Student: The target is retinol dehydrogenase 5 from birds (Neognathae), possibly just one domain of it. Where does our 94-residue minibinder sit?

Target: MWQYFLLVALVWALVWLVRDRQTLPSVKDKHVFITGCDSGFGNLLARRLARRGYRVLAACLTQKGADSLQRGCAGHLRTTLLDVTCSESIRRAAEWVRAEVGEKG

Starting binder: FNPIYPDVKELFKEYFKKIMKKRKKKKSSKKLIKKIKKILKKQKELRELLKDEPDVIVVPAPPAEIEKLILELPDEEAEKIMKEMMNEILAVIQ

Predicted complex (target, then binder):
Amino acid sequence: MWQYFLLVALVWALVWLVRDRQTLPSVKDKHVFITGCDSGFGNLLARRLARRGYRVLAACLTQKGADSLQRGCAGHLRTTLLDVTCSESIRRAAEWVRAEVGEKG
Amino acid sequence: FNPIYPDVKELFKEYFKKIMKKRKKKKSSKKLIKKIKKILKKQKELRELLKDEPDVIVVPAPPAEIEKLILELPDEEAEKIMKEMMNEILAVIQ
Repeated sequence: MWQYFLLVALVWALVWLVRDRQTLPSVKDKHVFITGCDSGFGNLLARRLARRGYRVLAACLTQKGADSLQRGCAGHLRTTLLDVTCSESIRRAAEWVRAEVGEKG
Repeated sequence: FNPIYPDVKELFKEYFKKIMKKRKKKKSSKKLIKKIKKILKKQKELRELLKDEPDVIVVPAPPAEIEKLILELPDEEAEKIMKEMMNEILAVIQ
């Protein structure tokens, strides 16, 4: 009984290890939408994730911030303008995200 | 767990250290905290609009305005808000 249970547990662990070593496309096929990308944490995360192959959608307050981020990143990164204090800007950004996700899938 | 979780956690810890080193001013915190909370509440609207979209992971990173306001808080209040933001972000991506 115990030896059979241990064997099943070992096989289960090996299966999970093998699956973990195979790159699962489901996460890298998803988009990551990051706010506050003009500077600070959002900027750092957007650059890091783009370099790691994630599809990054970066929201910046200013076009200058968006251009600066785009120029400094070689990965898959797209930018949009977002003012988080404005509900209309929030709605436009959400619609943009849905369009980007639908086109790139 | 979401695979971006380690990157988010590591980078936020580095960001946290950076912000705490930059702080030079201490001011009355009541108005600043109210302003910060208002902005964070507006970010929740964006997350709610996209919560039914399974193909996107939303990371509500603090905008530069929040960073500026945090730099003007006393150490104790700044740490509390930064910790709250980290917990909120990590909860969203899980």

Tutor: Its strand pairs with the target's H31 to T35 strand. Its first helix covers target F41, L45 and R48, and its second lies along target S87 to R98. All structures and binding effects here come from computation, not measurement.

Student: We begin with binder edits K35R/V59I/A61G. K35 has no steady contact, V59 pairs with the target strand and touches target I34 and L45, and A61 meets target T35 and F41.

Tutor: Predicted binding is improved, making this the running best. R35 grazes target T85, I59 packs against V32 and L45, and G61 adds a backbone-to-backbone hydrogen bond with T35. Glycine may let the chains fit closer, though no edit is isolated.

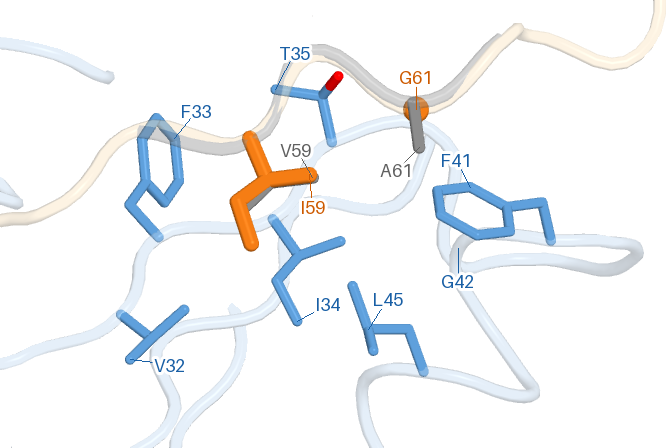
V59I and A61G near target V32, T35 and L45, with old side chains gray, new ones orange and target residues blue. These views use one predicted model apiece and draw its polar contacts as dashes; some don't hold up in repeat predictions, and the text doesn't count them.

Student: What about D52W/A64D? D52 forms a salt bridge with target R98, and A64 brushes target S39.

Tutor: Predicted binding is essentially unchanged, so neither is kept. W52 finds no lasting partner, while D64 hydrogen-bonds to S39. One polar contact may offset the other, or both may matter little.

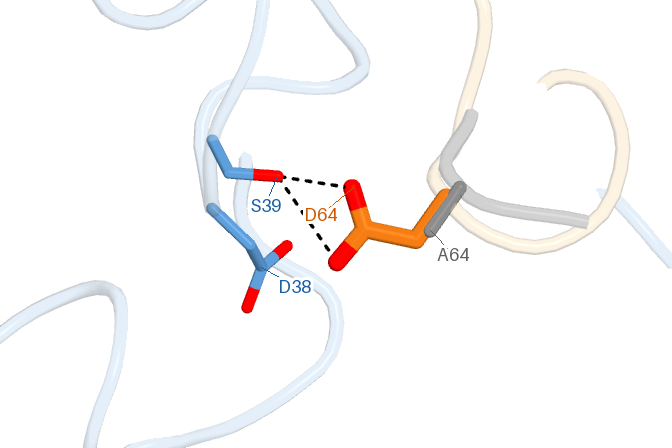
A64D beside target D38 and S39.

Student: And E53Q/V56I/I89F? E53 pairs with target R98 and touches V101, V56 rests on target H31, V97 and V101, and I89 on target F41.

Tutor: That is a predicted loss. Q53 touches R98 without a salt bridge, I56 adds target F33, and F89 stays on F41. Lost charge or added bulk could be responsible.

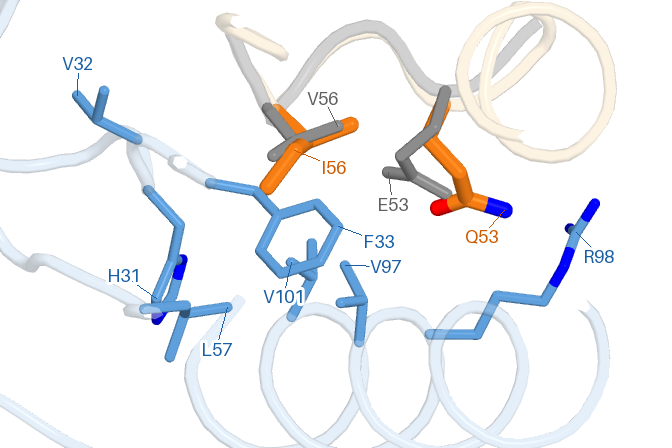
V56I and E53Q among target H31, F33, V97, R98 and V101.

Student: Next is L32A/D55G/I59V. L32 has no steady partner, D55 bonds to target H31 through its backbone and touches V101, and I59 contacts target V32 and L45.

Tutor: Predicted binding holds level, and the running best stays. A32 remains free of contacts, G55 loses V101 and V59 loses V32, but their backbone bonds survive. This hints that V59I was not the main source of the earlier gain.

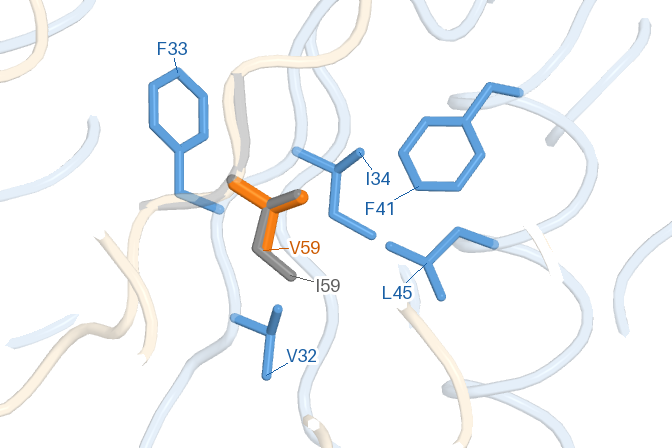
I59V near target V32, I34 and L45.

Student: How does V8R/R35N/G61F fare? V8 lies against target L45, R35 grazes target T85, and G61 bonds to target T35.

Tutor: It is predicted to impair binding severely. R8 and N35 have no stable contacts. F61 presses against target I34, F41, G42 and L45, losing the backbone-to-backbone bond, and the binder shifts. The ring probably needs too much room, while arginine suits a leucine neighbor poorly.

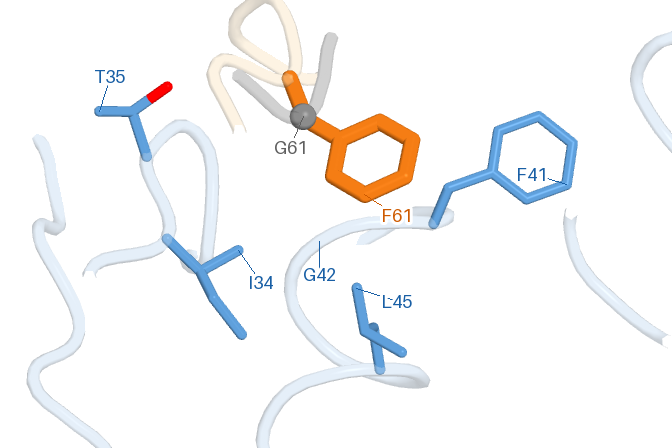
G61F by target I34, F41, G42 and L45, with the old binder overlaid on the new pose.

Student: Consider F12M/L50Q/A64L. F12 sits on target F41, L50 on target F33, A94, V97 and R98, and A64 brushes target S39.

Tutor: The set is computed to be unfavorable. M12 and L64 keep similar contacts, but Q50 loses them all. Putting a polar amide on that largely hydrophobic patch is the likeliest cost.

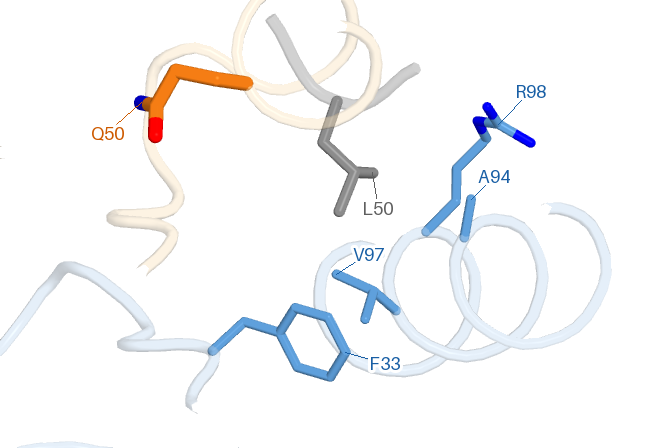
L50Q with target F33, A94, V97 and R98.

Student: What of L49F/P60V? L49 touches target I90 and A94, with a backbone bond to R98. P60 only skims target T35.

Tutor: There is no clear predicted gain or loss, so both are dropped. F49 keeps those contacts and adds target R91, while V60 still skims T35. Binder position 49 seems to have room for a ring without profiting from it.

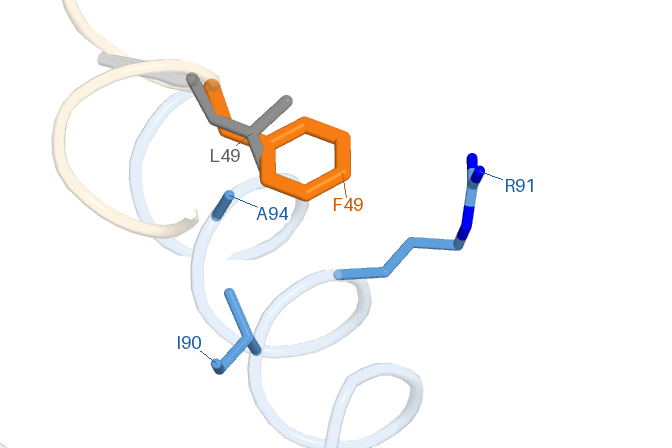
L49F against target I90, R91 and A94.

Student: Then E53Y/P63N, where E53 has its salt bridge to target R98 and contact with V101, and P63 touches target V84?

Tutor: Predicted binding stays about the same. Y53 leans on R98, and N63 keeps V84. Binder D52 also loses its bridge to R98, so these charge pairs look dispensable, unless tyrosine's packing compensates. The running best stands.

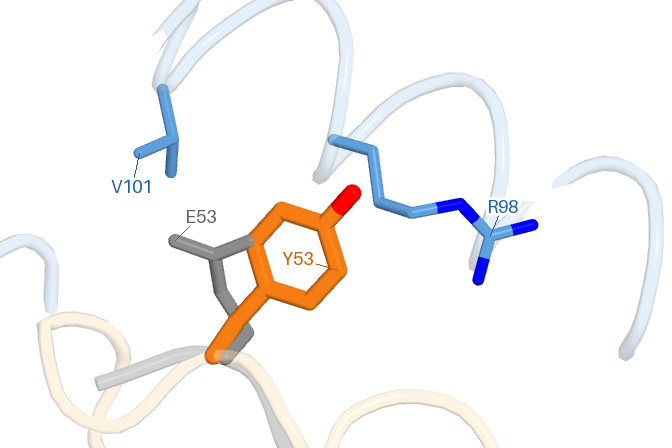
E53Y beside target R98 and V101.

Student: Now E10L/L46P. E10 forms a salt bridge with target R48, and L46 packs against target F33, I90 and A94.

Tutor: The pair is computed to be roughly neutral and is not retained. L10 loses R48, and P46 keeps only I90. Proline usually disrupts a helix, and the contacts don't explain this tolerance.

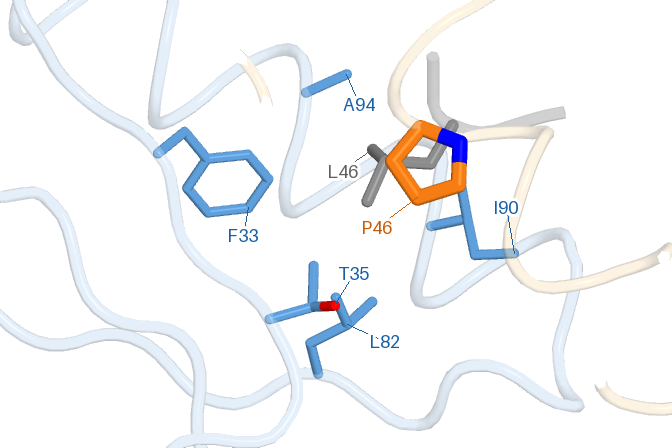
L46P near target F33, I90 and A94.

Student: What happens with G61S/E67L? G61 has its backbone bonds to target T35, and E67 lightly touches target S39 and G40.

Tutor: Predicted binding is reduced. S61 hydrogen-bonds to the backbone of target T35 and G42 and touches F41, but the backbone-to-backbone bond goes, as do binder P62 and I89's contacts with F41. L67 merely grazes G40. Even a small side chain may unsettle this loop.

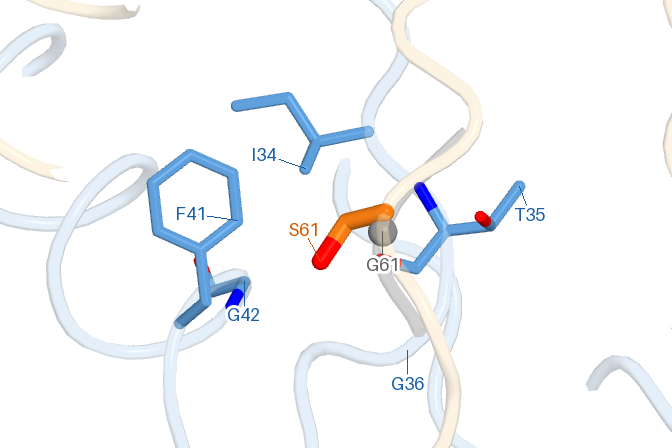
G61S among target T35, F41 and G42.

Student: And E10S/E53D, changing the salt-bridge partners of target R48 and R98?

Tutor: Predicted binding is about unchanged, and neither is adopted. S10 just reaches R48, D53 just reaches target V101, and binder D52's bridge disappears too. Exposed salt bridges often contribute little because water competes for the charges, which may apply here.

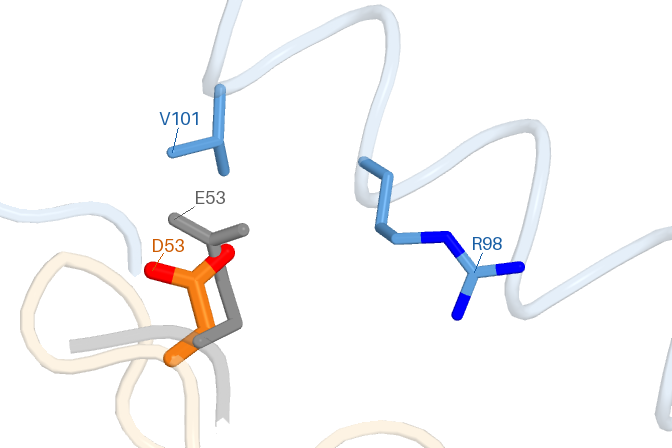
E53D near target R98 and V101.

Student: Take V56N/I89F. V56 nestles against target H31, V97 and V101, and I89 against target F41.

Tutor: The predicted loss is large. N56 hardly touches H31 and V101 and leaves V97, while F89 retains F41. The earlier candidate containing I89F suffered less, which points toward asparagine, a poor match for a hydrophobic spot on a strand.

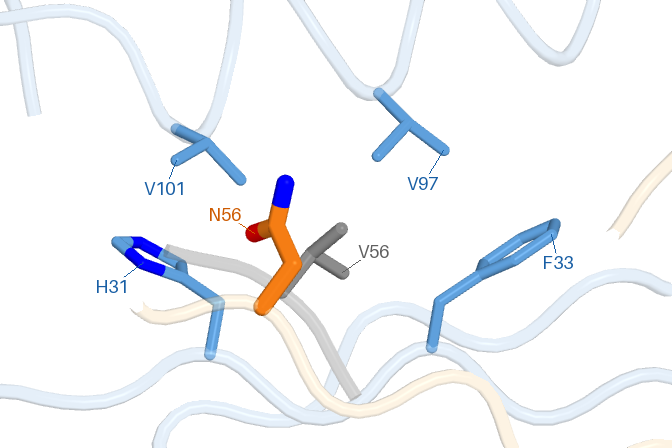
V56N with target H31, V97 and V101.

Student: How about L50W/P60R? L50 covers target F33, A94, V97 and R98, and P60 skims target T35.

Tutor: This candidate is far inferior by the score. W50 keeps all but R98, and R60 still skims T35. Binder D7 and E10 lose their bridges to target R48, and binder K42 its bond to target S87. Tryptophan's bulk or arginine's charge may disturb the wider fit.

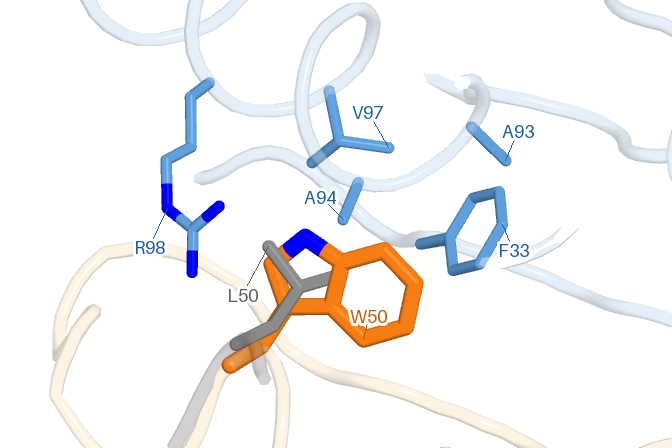
L50W against target F33, A94 and V97.

Student: Next comes E10Y/L11F/R35M. E10 pairs with target R48, L11 contacts target F41, L44, L45 and R48, and R35 grazes target T85.

Tutor: Together they are predicted to impair binding. Y10 and M35 have no steady partners, while F11 keeps leucine's. Since other candidates tolerate losing E10's bridge, the ring at binder position 11 is a suspect, though the contacts don't settle it.

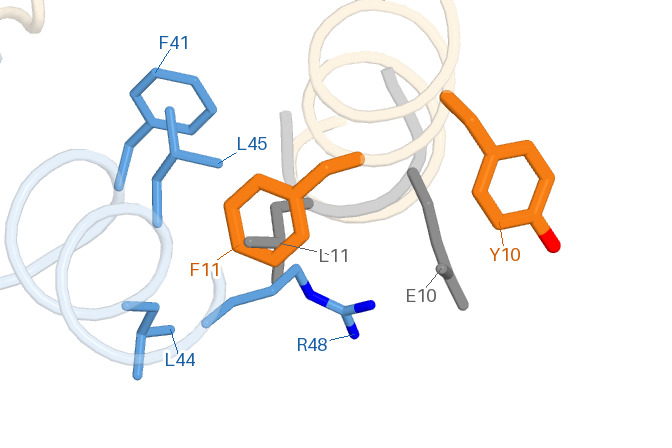
L11F and E10Y by target F41, L44, L45 and R48.

Student: And E10G/E45K/L46Q? E10 pairs with target R48, E45 hydrogen-bonds to target S87, and L46 meets target F33, I90 and A94.

Tutor: These are computed to be unfavorable. G10 loses its contact, K45 barely reaches S87, and Q46 keeps F33 and I90 but not A94. Glycine may loosen the helix, and glutamine brings polarity to a greasy surface, but the causes can't be separated.

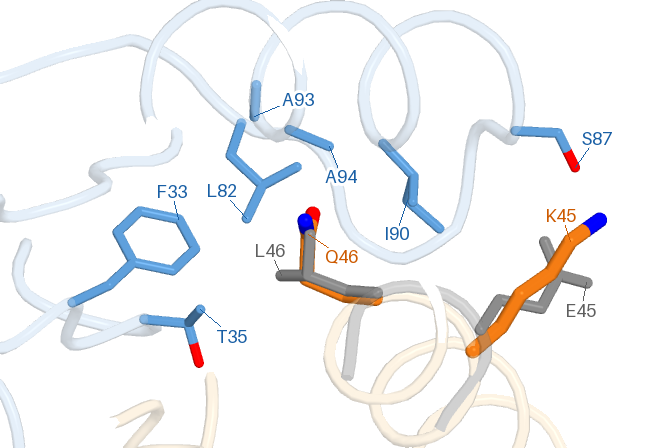
L46Q and E45K near target F33, S87, I90 and A94.

Student: What about G61T/P63I? G61 bonds to target T35, and P63 lies on target V84.

Tutor: Predicted binding drops. T61 still bonds to T35 and touches target F41 and G42, while I63 adds target G36. As with serine, the backbone-to-backbone bond vanishes and binder P62 and I89 leave F41, again suggesting that glycine fits best.

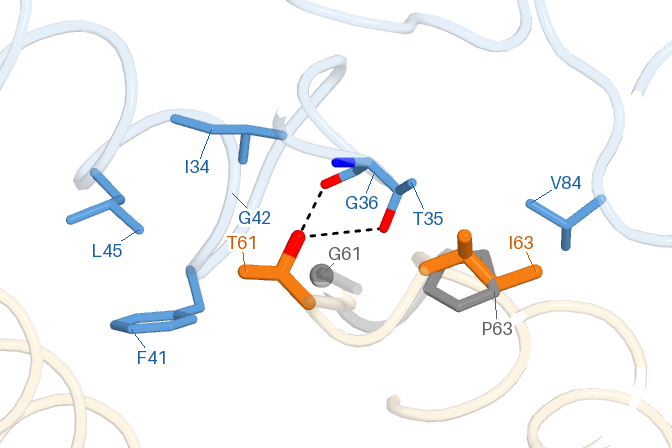
G61T and P63I among target T35, G36, F41, G42 and V84.

Student: Now P60L/P74S. P60 skims target T35, and P74 has no steady target contact.

Tutor: This is a predicted gain and becomes the running best. L60 still only skims T35, and S74 makes no lasting contact. Binder K42 and E45 gain packing on target S87 and I90, but they do so in neutral candidates too, so contacts don't explain it. Leucine may suit the strand better than proline, although the candidate with P60V showed no gain.

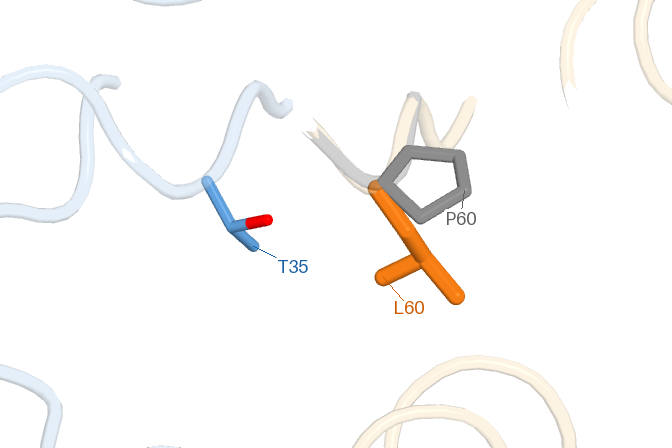
P60L beside target T35.

Student: On that background, F12L/L46F/V56I? F12 touches target F41, L46 target F33, I90 and A94, and V56 target H31, V97 and V101.

Tutor: It is inferior by the score. L12 keeps F41, I56 loses H31, and F46 adds target T35, L82 and A93. Binder L50 loses F33, however, so the ring may be crowding a neighbor.

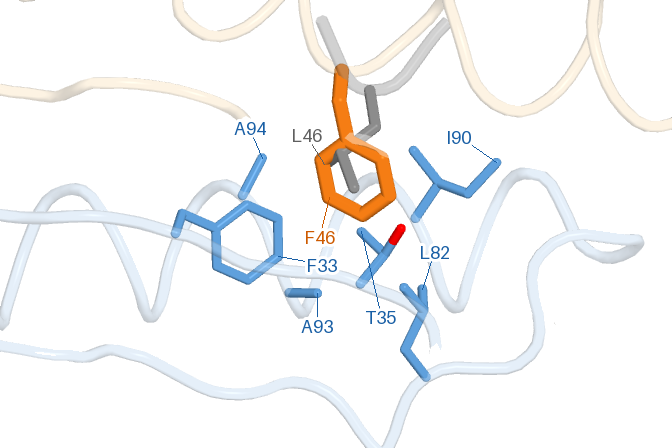
L46F among target F33, T35, L82, I90, A93 and A94.

Student: And F1L/F12E/L50Q? F1 has no steady contact, F12 sits on target F41, and L50 on target F33, A94, V97 and R98.

Tutor: Predicted binding is reduced. L1 remains without a partner, E12 scarcely touches F41, and Q50 again loses its patch. Binder L49 moves onto F33 and V97, apparently without making up for the lost hydrophobic packing.

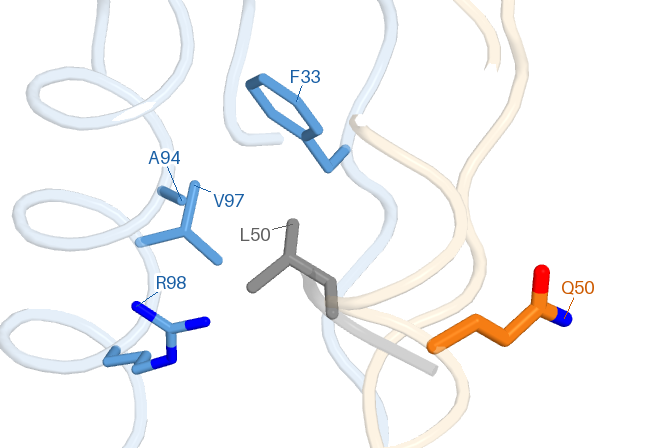
L50Q near target F33, A94, V97 and R98.

Student: Which design is best overall?

Tutor: The one carrying K35R/V59I/P60L/A61G/P74S, which is predicted to bind better than the start, with a confidently modelled interface.

Final binder: FNPIYPDVKELFKEYFKKIMKKRKKKKSSKKLIKRIKKILKKQKELRELLKDEPDVIVILGPPAEIEKLILELSDEEAEKIMKEMMNEILAVIQ

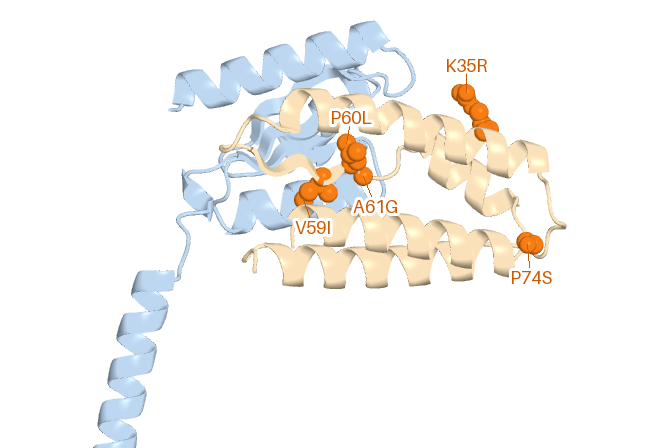
The final complex, with the target pale blue, the binder pale orange and changed side chains as orange spheres.

Student: So what does this target want from a binder?

Tutor: The predictions favor backbone pairing with target H31, F33 and T35 through binder positions 55, 57, 59 and 61, with glycine at 61. Every candidate replacing that glycine shows a predicted loss. They also favor moderate hydrophobic side chains, binder L50 and V56, around target F33, A94, V97 and V101, with L46 and L49 alongside. Binder V8, L11 and F12 supply nonpolar cover for target F41 and L45, and leucine at 60 belongs to the best combination.

The salt bridges from binder positions 10, 52 and 53 appear negotiable. The predictions argue against polar residues at 50 and 56, bulk at 61, and large rings at 11, 46 and 50. Because the edits come in groups, each single-position preference remains an inference.